# Mutating a nanobody against a Paracoccus polyketide cyclase

The target was a polyketide cyclase from Paracoccus.

Target sequence: MSPEARLVRDFWQAMNANDWAGVAERYLAHDFTGLWPQSAEIIDGRDQFVAVNGAFPGQGGWQFEVITLLSEGEQVVSDTRVTQLDLQIVARVITFHRIRNGLIAQQTEFWPDPYPVPEWRSGLLATDPQAARF

Starting nanobody, numbered sequentially rather than by an antibody scheme: QVQLVETGGGLVQAGGSLRLSCATSGFSISGFDLGWYRQAPGKERELVASISIGGSTDYADSVKGRFTISRDNAKNTISLEMNSLKPDDTAVYYCNILKIPGFVLLNWGQGTQVTVSS

All structures and binding effects described here were computed, not measured.

## CDR1 and CDR3 against the target's loops and strands

The first candidate put glutamate in place of Gly31, in the binder's CDR1 loop, and was predicted to bind more strongly than the starting design. Glycine had made no steady contact, and glutamate only grazed the target's Pro57, so the contacts did little to explain the gain. The mutation was carried forward.

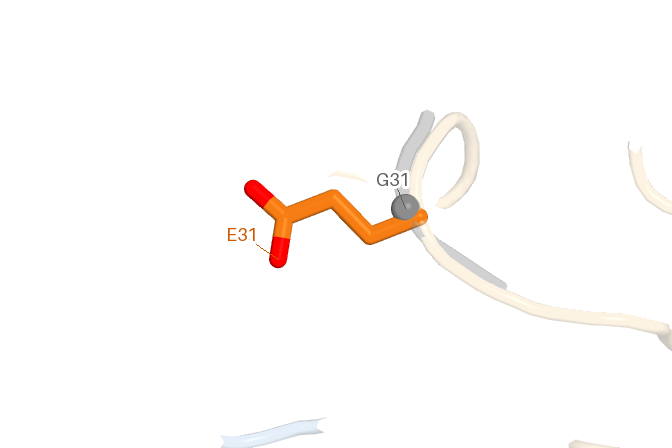
Glutamate (orange) in place of Gly31 (gray), with no target residue (blue in other close-ups) near enough to draw. Each close-up shows one of several predicted models, with close polar atoms joined by dashes; a bond that most other predictions lack is treated as absent in the text.

When lysine in place of Val104, in CDR3, was introduced into the best design so far, predicted binding declined sharply. Valine had formed a backbone-to-backbone hydrogen bond with the target's Val90 and rested against Val90, Pro114 and Phe134. The variant could not be placed reliably on the target, leaving the cause unclear, and valine stayed.

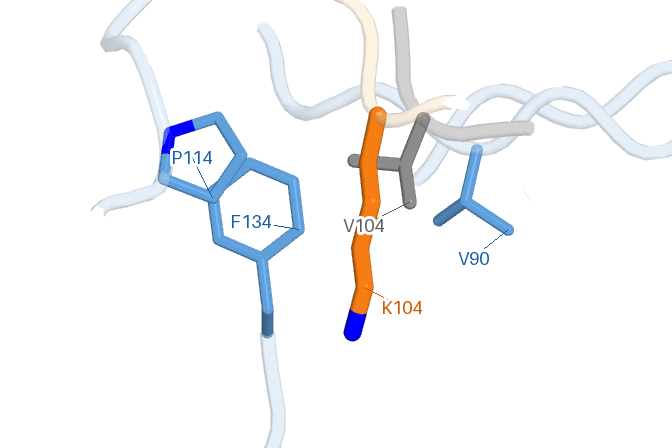
Lysine in place of Val104, with the target's Val90, Pro114 and Phe134.

Against the target, the form with leucine in place of CDR3's Gly102 was predicted to perform far worse than the best design so far. Gly102 had hydrogen-bonded through its backbone to the target's Asp113; with leucine, no dependable complex emerged. Glycine allows tight turns and takes little room, and this loop may have needed either property.

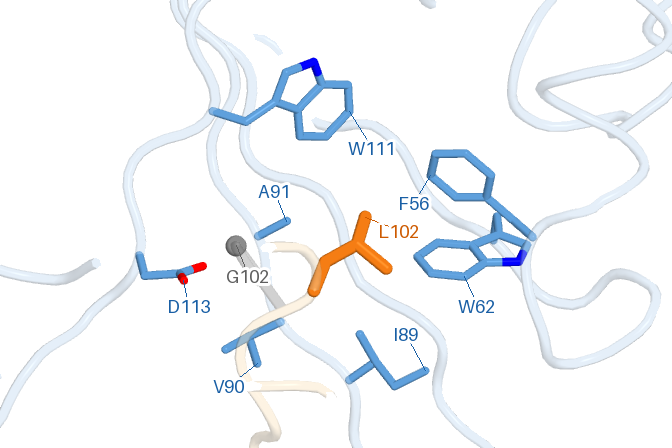
Leucine in place of Gly102, with target residues including Trp111 and Asp113.

Aspartate in place of Phe32, in CDR1, was expected to render the binder much less potent than the best design so far. The ring had lain against the target's Pro57 and Leu87, whereas the variant had no clear binding position. A short, charged side chain was probably a poor cover for those nonpolar residues.

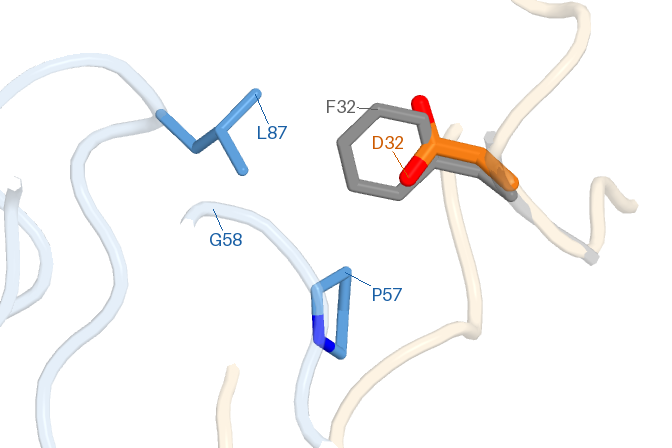
Aspartate in place of Phe32, overlaid on the earlier pose beside the target's Pro57, Gly58 and Leu87.

With tryptophan in place of Phe32, threonine in place of Ile53 and isoleucine in place of Leu105, predicted binding was enhanced. The larger ring at position 32 kept the target's Pro57 and Leu87 and also reached Ile89. Position 53, in CDR2, made no steady contact before or after, and position 105, in CDR3, stayed against the target's Ile89.

Elsewhere, the binder's Glu31 gained a hydrogen bond to the backbone of the target's Gly58, while the binder's Val2 and Ile97 picked up the target's Asp86 and Leu87, respectively. Broader nonpolar coverage was a plausible explanation, though no single mutation could take the credit. All three were carried forward.

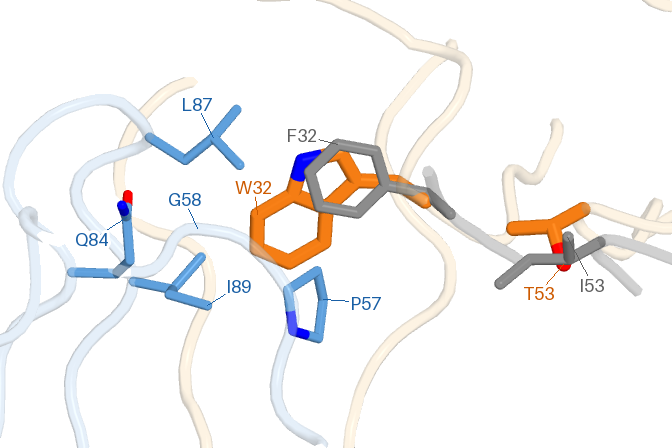
Tryptophan in place of Phe32 and threonine in place of Ile53, with target residues including Pro57, Leu87 and Ile89.

Aspartate in place of Ser28, in CDR1, was computed to be roughly neutral for binding. Neither residue touched the target steadily, so the added charge presumably had little to act on. Serine was retained.

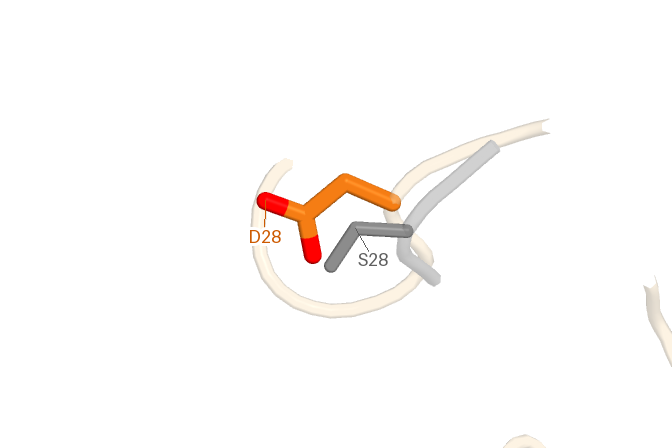
Aspartate in place of Ser28, with no target residue near enough to draw.

## The pocket at the target's Trp62 and the rim at Gly58

The next candidate combined tyrosine in place of Glu31, lysine in place of Phe103 and aspartate in place of Ile105. It was predicted to bind far more weakly than the best design so far and gave no trustworthy complex. The binder's Phe103, in CDR3, had occupied a hydrophobic pocket formed by the target's Phe56, Trp62, Ile89, Ala91 and Trp111. Charge there, charge beside Ile89 at position 105, or removal of the glutamate that bonded to the target's Gly58 could each have contributed.

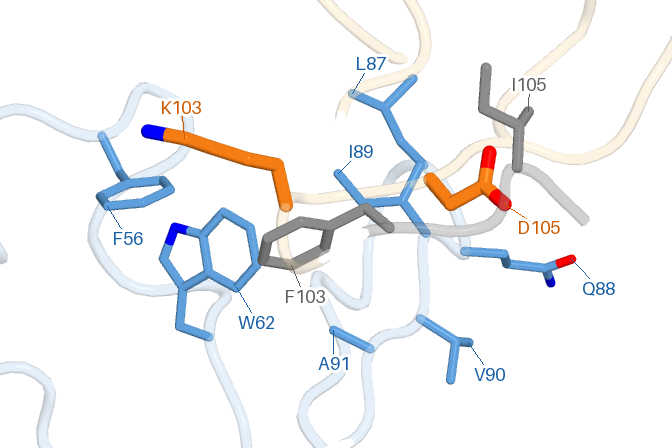
Lysine in place of Phe103 and aspartate in place of Ile105, overlaid on the earlier pose near the target's Phe56, Trp62 and Ile89.

When isoleucine in place of Glu31 was introduced alone, predicted binding fell steeply. Isoleucine still lay against the target's Pro57, but its hydrocarbon side chain could not reproduce the hydrogen bond to Gly58. This suggested that, in this design, the polar interaction mattered more than simple packing.

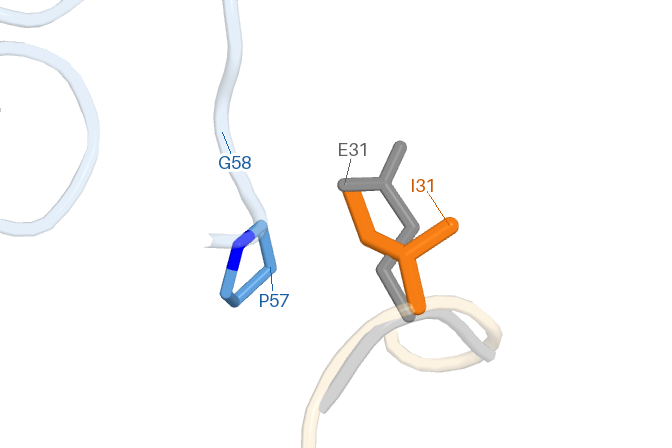
Isoleucine in place of Glu31, with the target's Pro57 and Gly58.

The form with glutamate in place of Phe103 performed far worse in prediction than the best design so far. The ring's pocket contacts gave way to an uncertain placement. Burying a carboxylate strips away its water, a cost that these largely nonpolar walls probably could not repay.

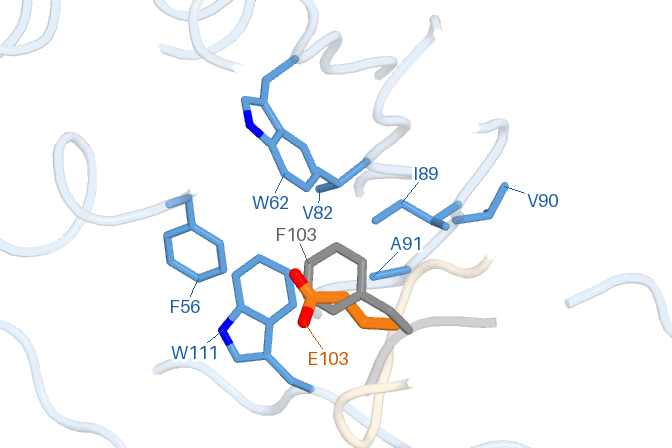
Glutamate in place of Phe103, overlaid on the earlier pose among the target's Phe56, Trp62, Ile89 and Trp111.

## CDR3 along the target's Gln88 to Ala91 strand

Aspartate in place of Glu31, with phenylalanine in place of both Ile105 and Leu106, was expected to leave the binder much less potent. The binder's Ile105 had touched the target's Ile89, while Leu106 had paired its backbone with the target's Gln88 and leaned on Gln88 and Val90. No reliable arrangement replaced these contacts. The rings may have crowded the strand, or the shorter aspartate may have failed to reach the target's Gly58.

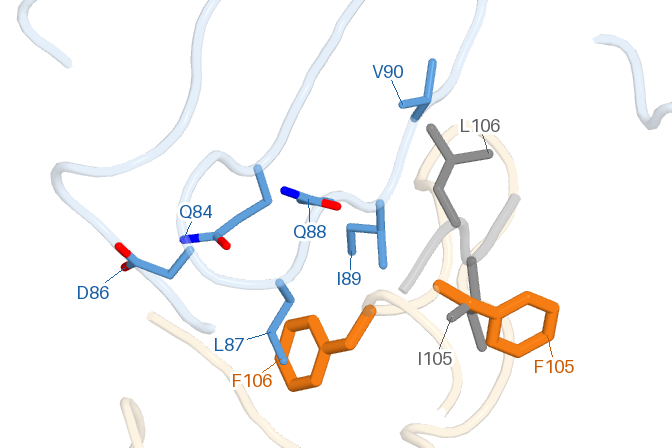
Phenylalanine in place of Ile105 and Leu106, overlaid on the earlier pose along the target's Gln88, Ile89 and Val90.

With glycine in place of Pro101, modelled binding was greatly reduced. Proline had only brushed the target's Asp113, yet the variant had no convincing fit. Direct contact hardly explained this; proline's rigid ring may instead have held CDR3 in shape.

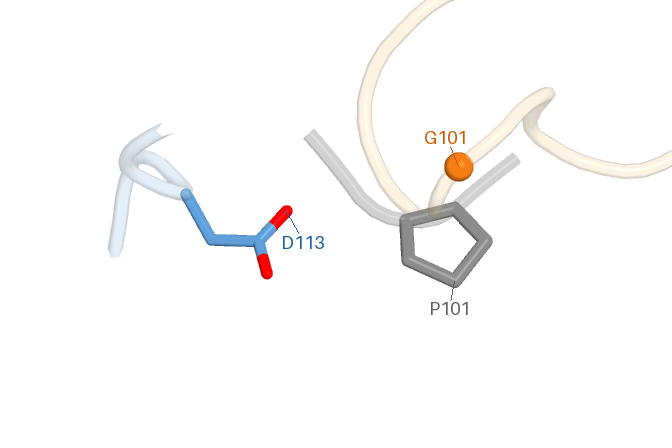
Glycine in place of Pro101, overlaid on the earlier pose beside the target's Asp113.

Leucine in place of Phe27, alanine in place of Gly102 and valine in place of Asn107 were together a large predicted loss for binding. The original residues had met the target's Leu87, Asp113 and Gln88, respectively, and the variant's contacts could not be established. The result fitted a need for glycine at position 102 but did not isolate it.

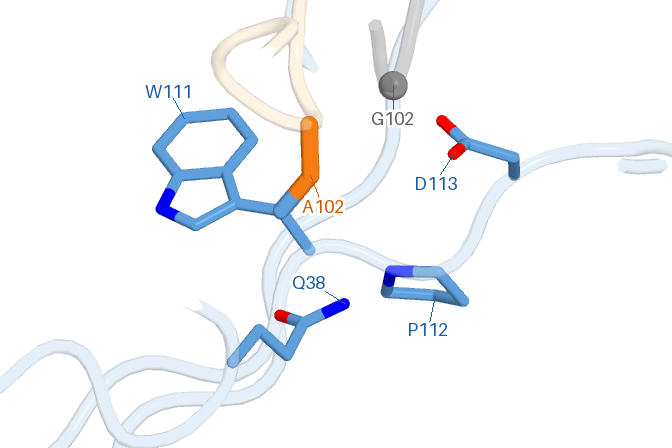
Alanine in place of Gly102, with the target's Gln38, Trp111, Pro112 and Asp113.

A candidate with phenylalanine in place of Val104 was predicted to bind far more weakly than the best design so far. Valine had bonded to the backbone of the target's Val90 and sat against Pro114 and Phe134, whereas the variant found no secure position. A broad, rigid ring may have been the wrong shape for that space.

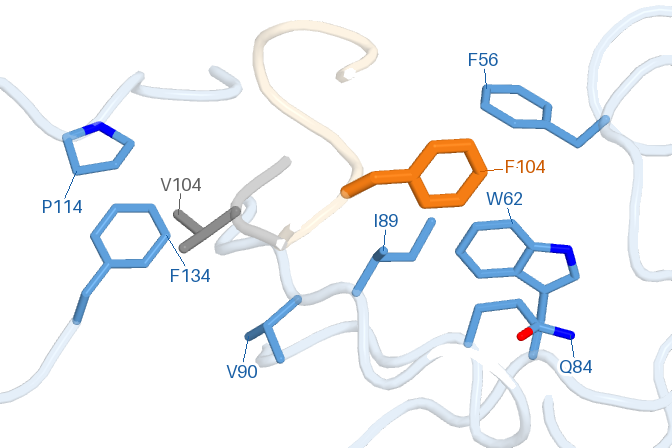
Phenylalanine in place of Val104, overlaid on the earlier pose with target residues including Val90, Pro114 and Phe134.

When asparagine in place of Ile100 was introduced, computed binding declined heavily. Isoleucine had only skimmed the target's Ile89, too little to explain why the variant could not be placed with confidence. Its nonpolar side chain perhaps supported the binder's own loop.

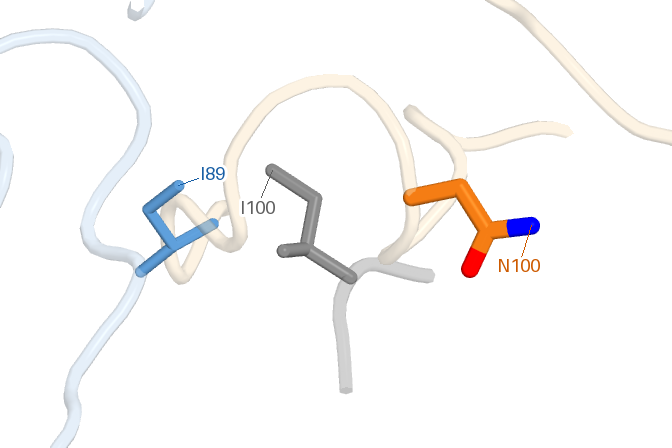
Asparagine in place of Ile100, overlaid on the earlier pose beside the target's Ile89.

## The pocket and the target's Pro114 and Phe134 surface

Against the target, the form with arginine in place of Phe103 was predicted to fare far worse than the best design so far. Phenylalanine had filled the pocket, but arginine yielded no credible complex. With both charges now disfavored in single mutations, the likelier problem was charge itself, whatever its sign.

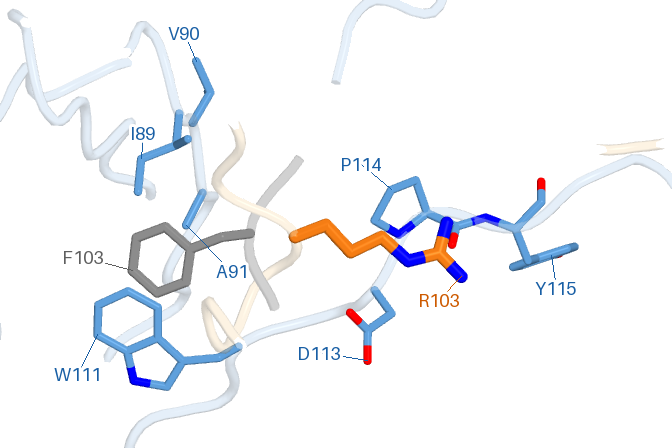
Arginine in place of Phe103, overlaid on the earlier pose near the target's Ile89, Trp111 and Asp113.

Methionine in place of Phe103 was expected to render the binder less potent, though the drop was milder than with charged residues. Methionine kept the target's Phe56, Trp62, Ile89 and Ala91 but missed Trp111, and the binder's Ile105 lost its contact with Ile89. A flexible nonpolar chain apparently filled the pocket less fully than a ring, and phenylalanine stayed.

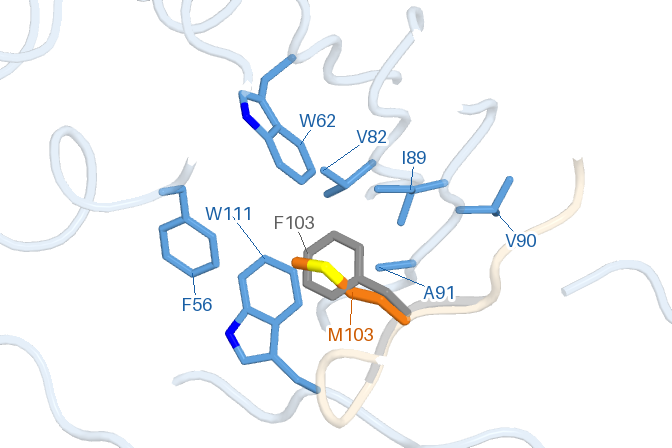
Methionine in place of Phe103, with target residues including Phe56, Trp62 and Trp111.

With lysine in place of Glu31, phenylalanine in place of Trp32 and isoleucine in place of Val104, predicted binding was much reduced. Lys31 lacked the hydrogen bond to the target's Gly58, and Phe32 touched Gly58 but no longer reached Ile89. Ile104 kept valine's contacts. The binder's Asn107 lost the target's Gln88, although Ile100 and Phe103 gained the target's Pro57 and Val82, respectively. The contacts pointed toward the CDR1 mutations without proving them responsible.

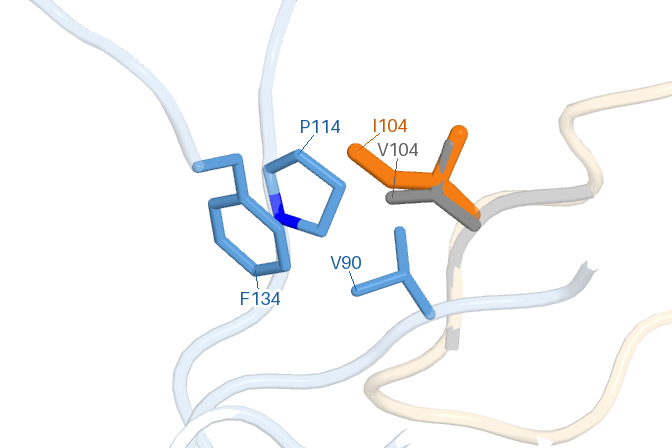
Isoleucine in place of Val104, with the target's Val90, Pro114 and Phe134.

Lysine in place of Val104, now made in the design carrying Trp32, Thr53 and Ile105, was a predicted gain for binding and was kept. Lysine preserved the backbone bond to the target's Val90 and the packing against Pro114 and Phe134, while the binder's Phe103 lost the target's Phe56. Lysine's slender chain can lie along a nonpolar surface with its charge in water, but the contacts did not explain the improvement. The same mutation had done far worse earlier, so its effect apparently depended on the surrounding sequence.

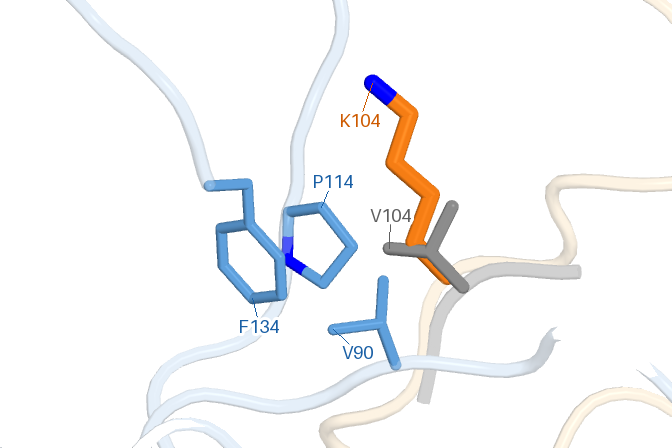
Lysine in place of Val104, with the target's Val90, Pro114 and Phe134.

## The whole interface

The best design overall carried Glu31, Trp32, Thr53, Lys104 and Ile105. It was predicted to bind far better than the starting nanobody, with a confidently modelled interface.

Final sequence: QVQLVETGGGLVQAGGSLRLSCATSGFSISEWDLGWYRQAPGKERELVASISTGGSTDYADSVKGRFTISRDNAKNTISLEMNSLKPDDTAVYYCNILKIPGFKILNWGQGTQVTVSS

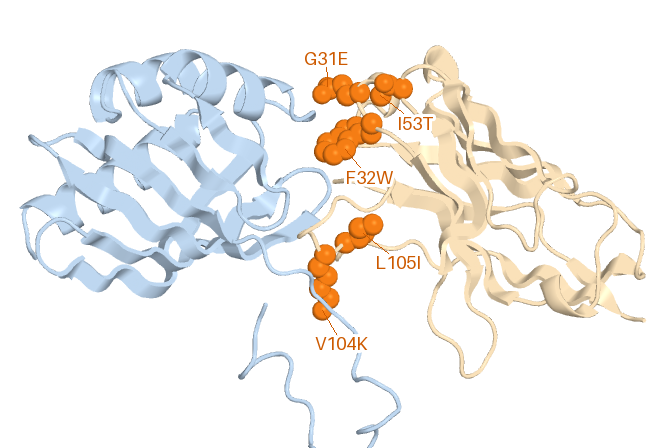
The final complex, with the target pale blue, the binder pale orange and side chains that differ from the start as orange spheres.

The predictions favored an aromatic ring at binder position 103, in the pocket lined by the target's Trp62, Ile89 and Trp111. Beside it, they favored backbone pairing from positions 104 and 106 to the target's Val90 and Gln88, with an aliphatic residue at 105. Position 104 accepted valine or, in the later sequence, lysine. The binder's Ile100, Pro101 and Gly102 were best left alone, and its Lys99, never varied, formed a salt bridge with the target's Asp113.

In CDR1, the predictions favored glutamate at 31, bonding to the target's Gly58, and a large aromatic residue at 32 over the target's Pro57, Leu87 and Ile89. They disfavored charge at binder position 103, aspartate at 32, isoleucine at 31 and a bulky ring at 104.